# Mutations in a minibinder against a molybdopterin synthase sulfur carrier subunit

The binder covered a surface of the molybdopterin synthase sulfur carrier subunit from Bacteroidota that took in a short helix near the N-terminus, a central stretch of helix and loop, and part of the C-terminal tail. The 84-residue minibinder met this surface with its first and second helices.

Target sequence: MPTLIIPTPLRKFTDSQGTFSAPADTVKSLLASLAEAHPGLKPHLFEDSGALRSFIRVYVGDEDIHALQGEDTPLDGRDDVSIIPAIAGGVGRSIL

Starting binder sequence: QNNGYLTEDEFAARWGALMMRYEVFDLYKDSPKVSAKTYEKYEDRLDKGMEAILKAKDKKDSKKALKDFDEVEKTFDKFMKLVQ

A model of the two together, with the target as the first chain:
Amino acid sequence: MPTLIIPTPLRKFTDSQGTFSAPADTVKSLLASLAEAHPGLKPHLFEDSGALRSFIRVYVGDEDIHALQGEDTPLDGRDDVSIIPAIAGGVGRSIL
Amino acid sequence: QNNGYLTEDEFAARWGALMMRYEVFDLYKDSPKVSAKTYEKYEDRLDKGMEAILKAKDKKDSKKALKDFDEVEKTFDKFMKLVQ
């Protein structure tokens, strides 16, 4: 099962869990499973339209899904998926 | 009408800064520098304020979003003065 890494500020909505795993074949289905398990995350991840918020970045491994297939990016059972909020100021563009 | 106070990039930057400040706030959970009652009061204010920002964003209400950002930032500042 792919593993989603939850950023620390959102862990209050996941019972303090830093990871979430579920059967999913795409980023979209993994994020949908997360929001179903932890409904308090929905307004932080998705607009009212259902679209992923523009200030949320999602990575599969080291790759931003914008450079892949977006939410349709396929996952295998060993993929690590990261949710990373955009960061303002002098450290926001660091790739390290 | 396209000249709102916040562009998407400006919103994302300011929101990301609040998320990092919340990360610092989280370190004070169970800290001896603040009572559990006081921590929970600020937690409630911060959570409600941050949800209000998201609601204003969805309504494209830039003036309210800016006001709500200011209120959340002030709430963090007050908390940090209590624990310093």

Each mutant was made from the working design, the best one up to that point, and compared with it. All structures and effects described here came from computation, and none was measured experimentally.

## Trp15Tyr

With Trp15Tyr, predicted binding held steady. Trp15, in the binder's first helix, had rested against target Phe55, and the smaller tyrosine did the same. The binder shifted, bringing its Ala12 against target Ser54 and its Met19 against target Phe55, but also its Glu8 near the similarly charged target Glu47. These changes may have offset one another, and the tryptophan was retained.

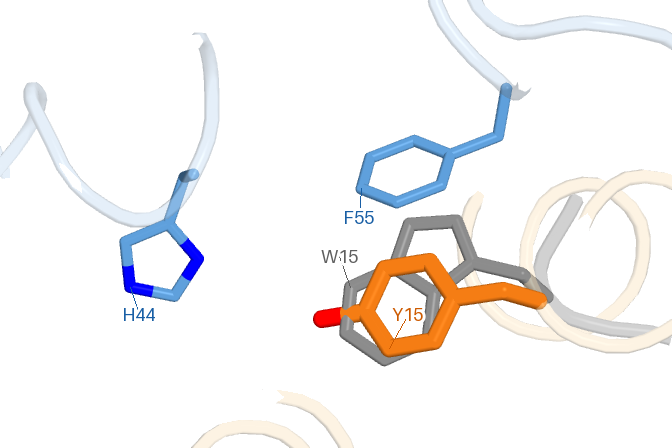
Trp15Tyr beside target His44 and Phe55, with the old side chain in gray, the new one in orange and target residues in blue. In every panel, a dashed line is a polar contact in that particular model; some don't hold up in repeat predictions, and the text doesn't count them.

## Phe11His

The predicted affinity conferred by Phe11His about equaled that of the working design. Histidine preserved this first-helix position's contact with target Phe55, suggesting that a more polar ring could stand in for phenylalanine. Binder Trp15 also reached target His44, and binder Lys57 reached target Phe55, with no clear benefit. The mutation was not kept.

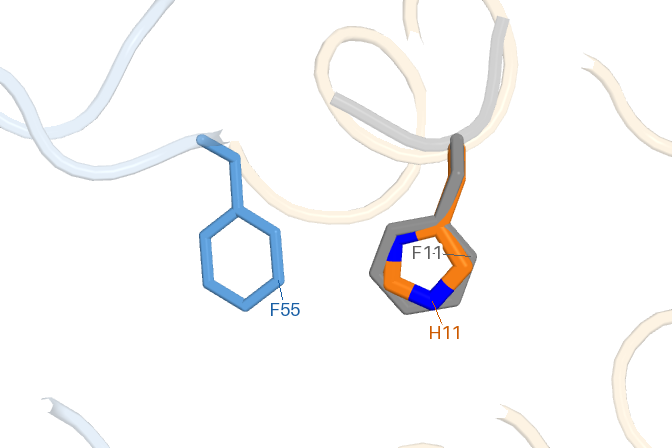
Phe11His beside target Phe55.

## Leu54Phe

The short version for Leu54Phe was that binding was predicted to weaken. Leu54, in the binder's second helix, had nestled against target His44, Arg53 and Phe55. The mutant could not be placed reliably on the target, so its contacts were unknown. A rigid ring may have fitted poorly into the space that leucine filled, and leucine stayed.

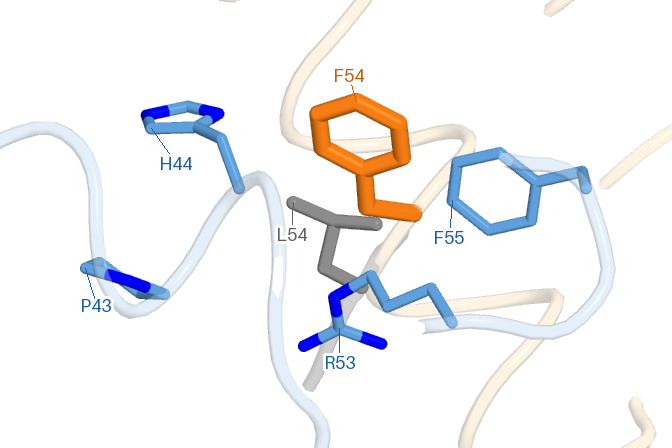
Leu54Phe with target Pro43, His44, Arg53 and Phe55.

## Leu54Lys

In the modelled complex, the Leu54Lys mutant bound less favorably than the working design. It too lacked a dependable binding position. Lysine replaced a branched hydrocarbon with a flexible, positively charged chain, plausibly a poor match for the ring of target Phe55 and the charge of target Arg53. The mutation was dropped.

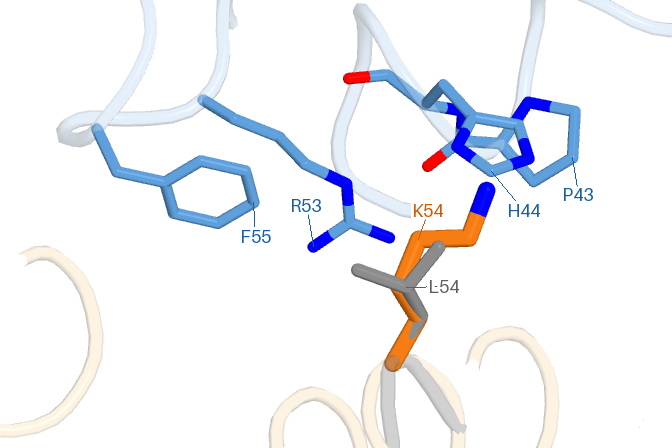
Leu54Lys laid onto the earlier design's pose, with target Pro43, His44, Arg53 and Phe55.

## Met19Phe and Met20Gln

With Met19Phe and Met20Gln together, predicted binding improved. In the first helix, Met19 had touched target Pro9 and Leu10, and phenylalanine extended that contact to target Pro7 and Pro85. Met20 had lain against target Ile87, whereas glutamine found no lasting partner. Binder Lys57 also settled against target Phe55.

Aromatic rings stack well against prolines, which made Phe19 a plausible source of the gain, but neither mutation was tested alone. Both entered the working design.

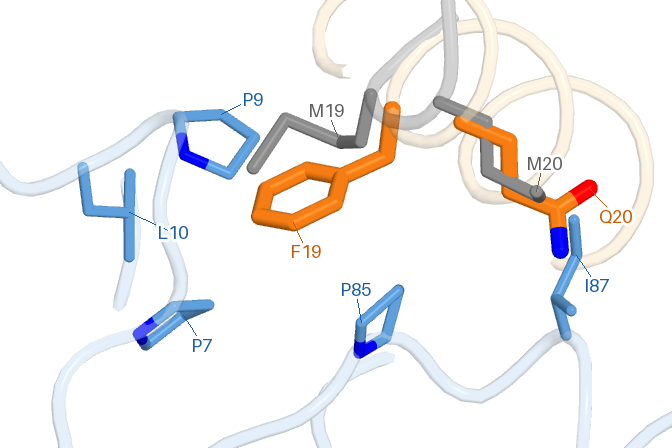
Met19Phe and Met20Gln with target Pro7, Pro9, Leu10, Pro85 and Ile87.

## Leu54Lys with Phe19 and Gln20 in place

The predicted affinity conferred by Leu54Lys trailed that of the new working design. Lysine hydrogen-bonded to target His44 and still touched target Phe55, but lost leucine's packing against target His44 and Arg53.

The binder moved, so that its Asp9 and Ala12 met target Arg57. Its Phe19 traded target Pro85 for Ile84, and its Glu23 left target Pro9. The new contacts apparently did not repay the loss of leucine's fit, and Leu54 remained.

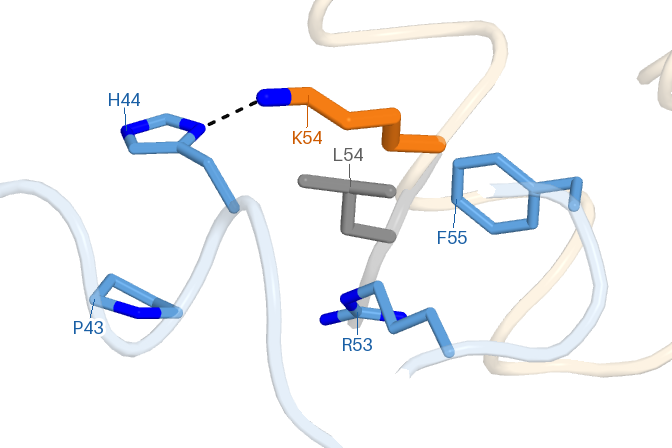
Leu54Lys with target Pro43, His44, Arg53 and Phe55.

## Asp58Gly

Asp58Gly, in short, was predicted to bind much more weakly. Asp58, in the binder's second helix, had formed a salt bridge with target Arg53 while lying against the similarly charged target Asp48. Glycine removed the possibility of both the attraction and the repulsion, and no trustworthy arrangement of the complex emerged. The salt bridge may have mattered more, although glycine also tends to destabilize helices. Aspartate was kept.

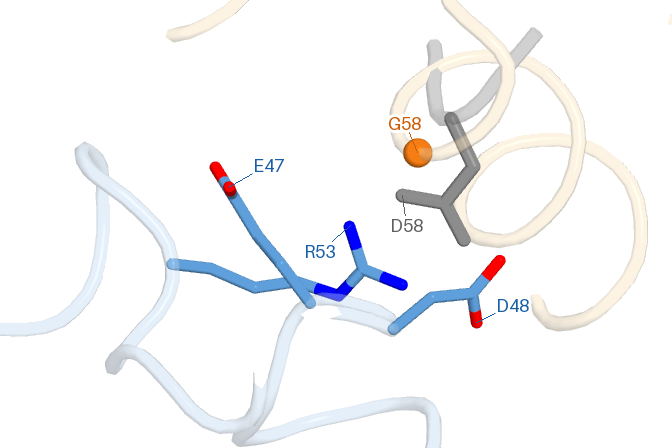
Asp58Gly with target Glu47, Asp48 and Arg53.

## Leu54Tyr

When modelled with the target, the Leu54Tyr mutant bound less favorably than the working design. Tyrosine maintained leucine's contacts with target His44, Arg53 and Phe55 and added a hydrogen bond to that histidine. However, the binder shifted and its Glu23 came away from target Pro9. As with phenylalanine and lysine, a side chain longer than leucine seemed to disturb the fit, so it was not adopted.

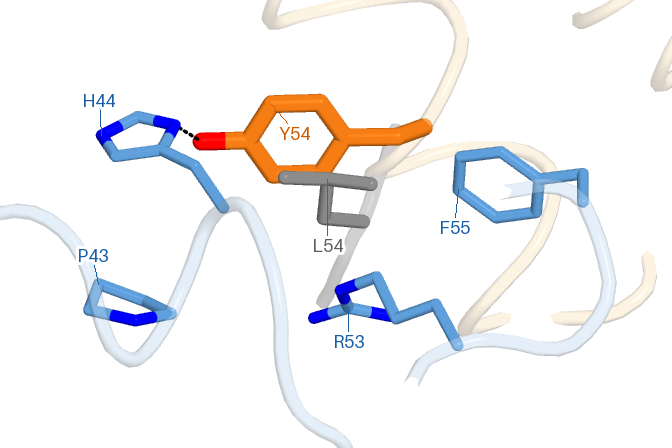
Leu54Tyr with target Pro43, His44, Arg53 and Phe55.

## Asp58Leu

With Asp58Leu, predicted binding weakened sharply. Leucine could not replace the salt bridge to target Arg53, and the mutant's position on the target was uncertain. Because leucine suits helices well, backbone flexibility could not account for both this result and the glycine one. Loss of the negative charge was the likelier common cause, and Asp58 stayed.

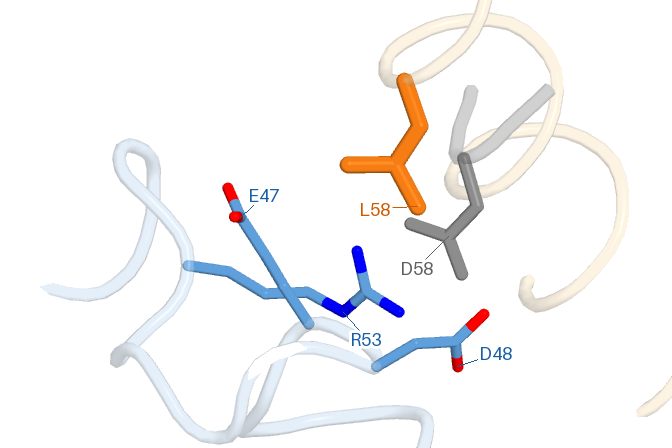
Asp58Leu with target Glu47, Asp48 and Arg53.

## Glu8Val

The predicted affinity conferred by Glu8Val fell far below that of the working design. Glu8, near the start of the binder's first helix, had hydrogen-bonded to target Ser54. Valine's short, nonpolar side chain could not make that bond, and the mutant had no convincing placement. The bond may have anchored this end of the helix, though valine's low helix propensity could also have contributed. Glutamate was retained.

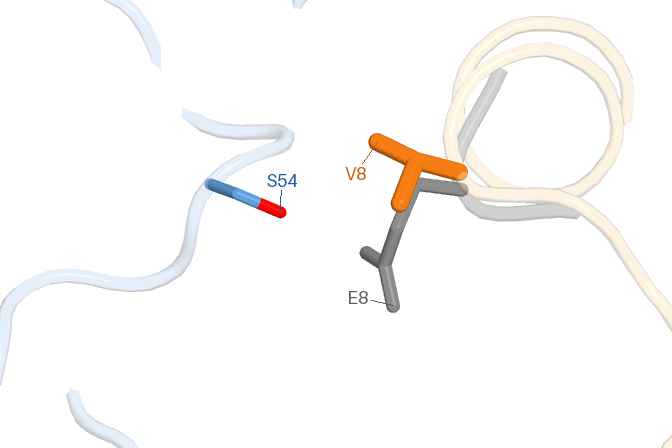
Glu8Val laid onto the earlier design's pose, with target Ser54.

## Lys57Arg

The short version for Lys57Arg was little change in predicted binding. Like lysine, arginine lay against target Phe55 from the second helix. It added a salt bridge to target Glu47 but also approached the positive target Arg53.

As the binder shifted, its Glu51 gained a hydrogen bond to target His44, while its Tyr22 lost one to target Lys12 and its Glu23 left target Pro9. Gains and losses appeared to cancel, and lysine stayed.

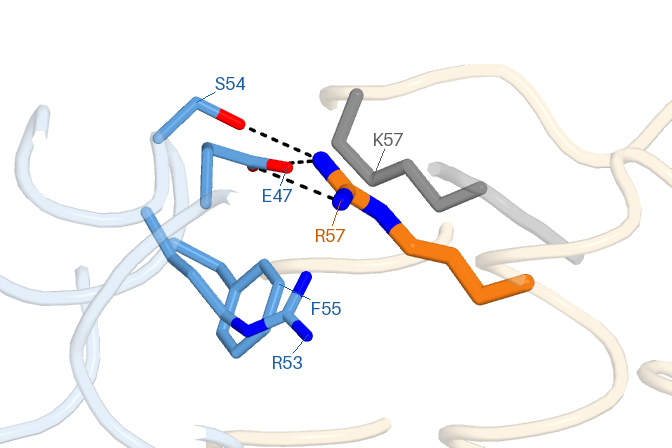
Lys57Arg with target Glu47, Arg53, Ser54 and Phe55.

## Tyr22Met

In the computed complex, the Tyr22Met mutant bound more favorably than the working design. Tyr22, in the first helix, had touched target Pro9 and hydrogen-bonded to target Lys12. Methionine kept only the proline contact, so the contacts alone did not explain the gain. Its flexible, nonpolar chain may have fitted the proline more easily, and an exposed hydrogen bond is often worth little because water competes for it. Met22 was carried forward.

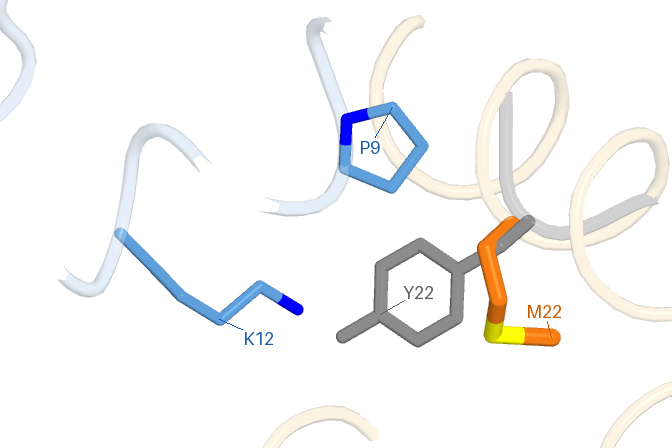
Tyr22Met with target Pro9 and Lys12.

## Trp15Tyr with Met22 in place

With Trp15Tyr on this background, predicted binding was essentially unchanged. Tyrosine preserved tryptophan's contact with target Phe55 and also reached target Pro85. The added ring-to-proline contact was apparently too little to distinguish the two residues, and the working design kept Trp15.

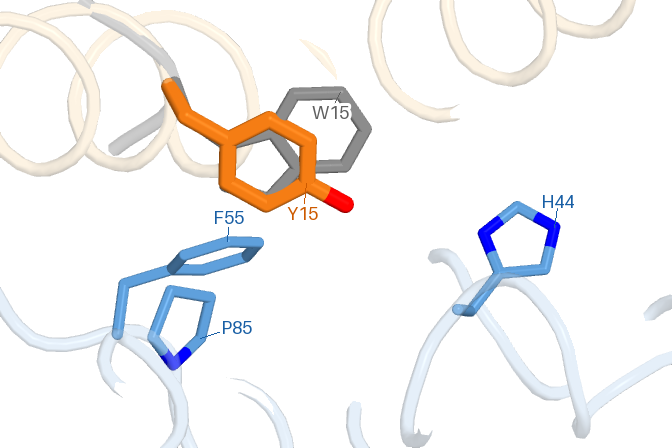
Trp15Tyr with target His44, Phe55 and Pro85.

## Phe11Val and Glu43Gln

The predicted affinity conferred by Phe11Val and Glu43Gln together was far below that of the working design. Valine still touched target Phe55, but had no ring to lay against it. Glu43, in the second helix, had only grazed target Lys12, and the neutral glutamine made no persistent contact. A new salt bridge from binder Lys57 to target Glu47 did not compensate.

The earlier tolerance of histidine at binder position 11 was consistent with a need for a ring, but lost attraction to target Lys12 could also have mattered. Neither mutation was isolated, and both were discarded.

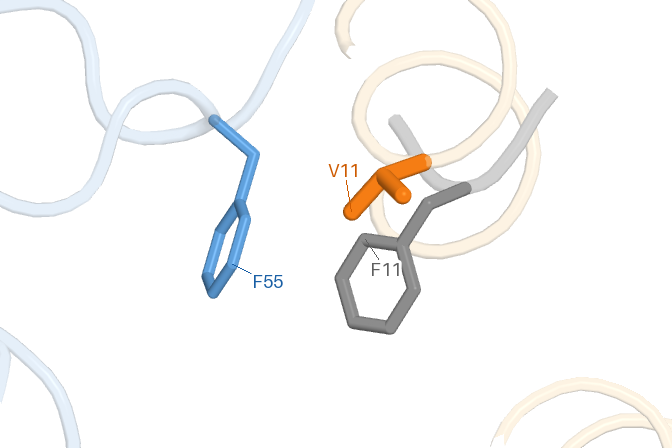
Phe11Val beside target Phe55.

## Arg21Gln

For Arg21Gln, little change in binding was expected. Neither arginine nor glutamine at this first-helix position engaged the target consistently. Removing the positive charge therefore broke no interface pairing, which probably explained the neutral result. Arginine remained.

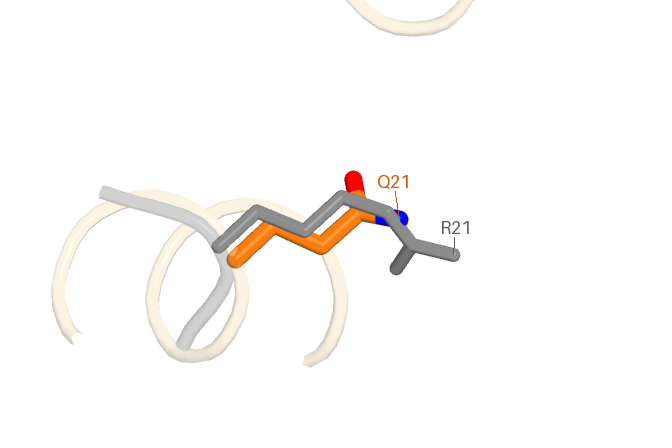
Arg21Gln, with no target residue close enough to be drawn.

## Phe76Tyr

Modelled against the target, the Phe76Tyr mutant bound about as favorably as the working design. This position lay in the binder's third helix and had no regular contact with the target before or after the mutation. The added hydroxyl seemed to be tolerated without contributing, and it was not kept.

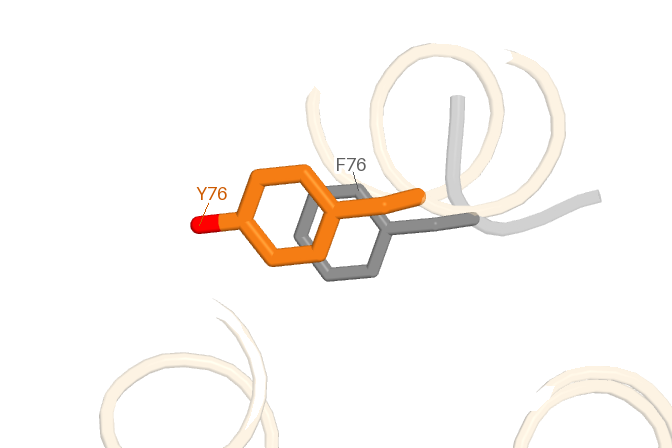
Phe76Tyr, with no target residue close enough to be drawn.

## Leu18Val

With Leu18Val, predicted binding improved. Neither residue at this first-helix position made sustained contact with the target, but binder Ala12 newly met target Ile87. The smaller side chain may have altered the binder's internal packing and so adjusted how the helix lay on the target, although the contacts did not establish this. Val18 joined the working design.

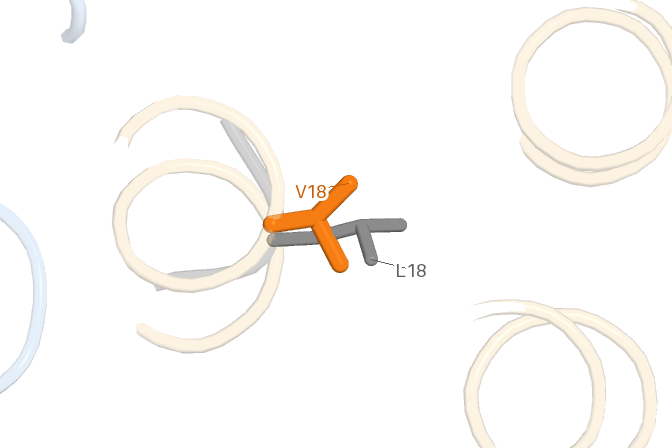
Leu18Val, with no target residue close enough to be drawn.

## Trp15Tyr with Val18 in place

The predicted affinity conferred by Trp15Tyr now exceeded that of the working design. Where tryptophan had packed against target Phe55, tyrosine also reached target Ile56 and Pro85. The same mutation had been neutral on both earlier backgrounds, and only Leu18Val separated this mutant from the previous Tyr15 one. Val18, about a helical turn away, may have let the smaller ring settle further into this nonpolar patch. Tyr15 was kept.

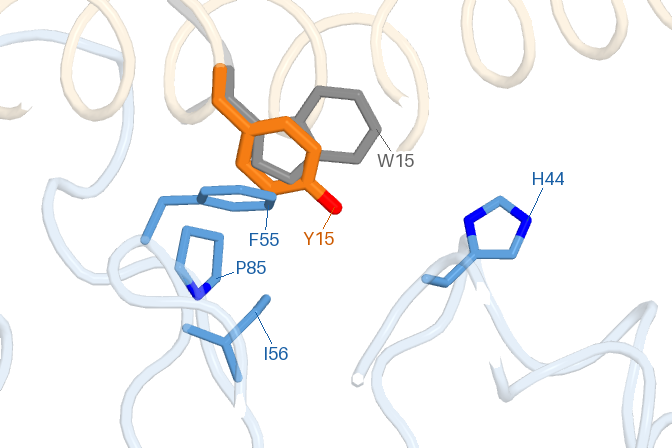
Trp15Tyr with target His44, Phe55, Ile56 and Pro85.

## The final design

The best design overall carried Trp15Tyr, Leu18Val, Met19Phe, Met20Gln and Tyr22Met, all in the first helix. It was predicted to bind far better than the starting design, and its interface was modelled with confidence.

Final binder sequence: QNNGYLTEDEFAARYGAVFQRMEVFDLYKDSPKVSAKTYEKYEDRLDKGMEAILKAKDKKDSKKALKDFDEVEKTFDKFMKLVQ

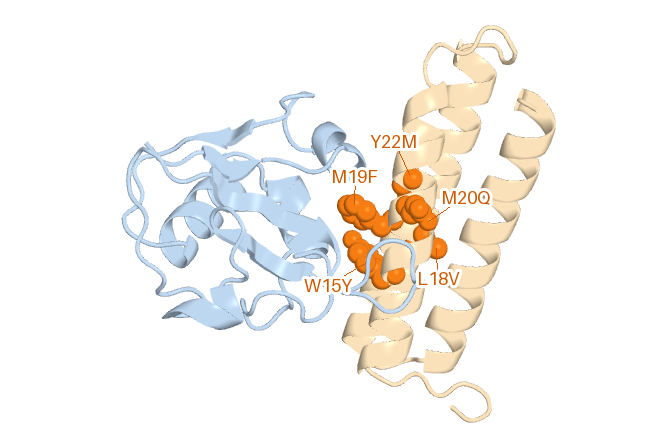
The whole final complex, with the target in pale blue, the binder in pale orange and the side chains that differ from the start as orange spheres.

## What the target wanted from a binder

The predictions favored a largely nonpolar face built around target Phe55 and the nearby prolines. Binder Phe11, Ala12, Tyr15, Leu54 and Lys57 surrounded target Phe55. Rings suited binder positions 11 and 15, with tyrosine preferred at 15 only once Val18 was present. Binder Phe19, introduced together with Gln20, covered target Pro7, Pro9, Leu10 and Pro85, and methionine was favored over tyrosine at binder position 22, against target Pro9.

Around that face, the predictions favored keeping acidic side chains on the binder: Glu8 for its hydrogen bond to target Ser54, and Asp58 for its salt bridge to target Arg53, despite the nearby target Asp48. Binder Asp47 paired with target Lys12 in both the starting and final designs but was never varied.

The changes to avoid, on these predictions, were aromatic or lysine replacements for binder Leu54, loss of the acid at binder position 8 or 58, and the combination of Phe11Val with Glu43Gln. New hydrogen bonds and salt bridges brought no predicted gain in the mutants where they came with a shift in the binder's position.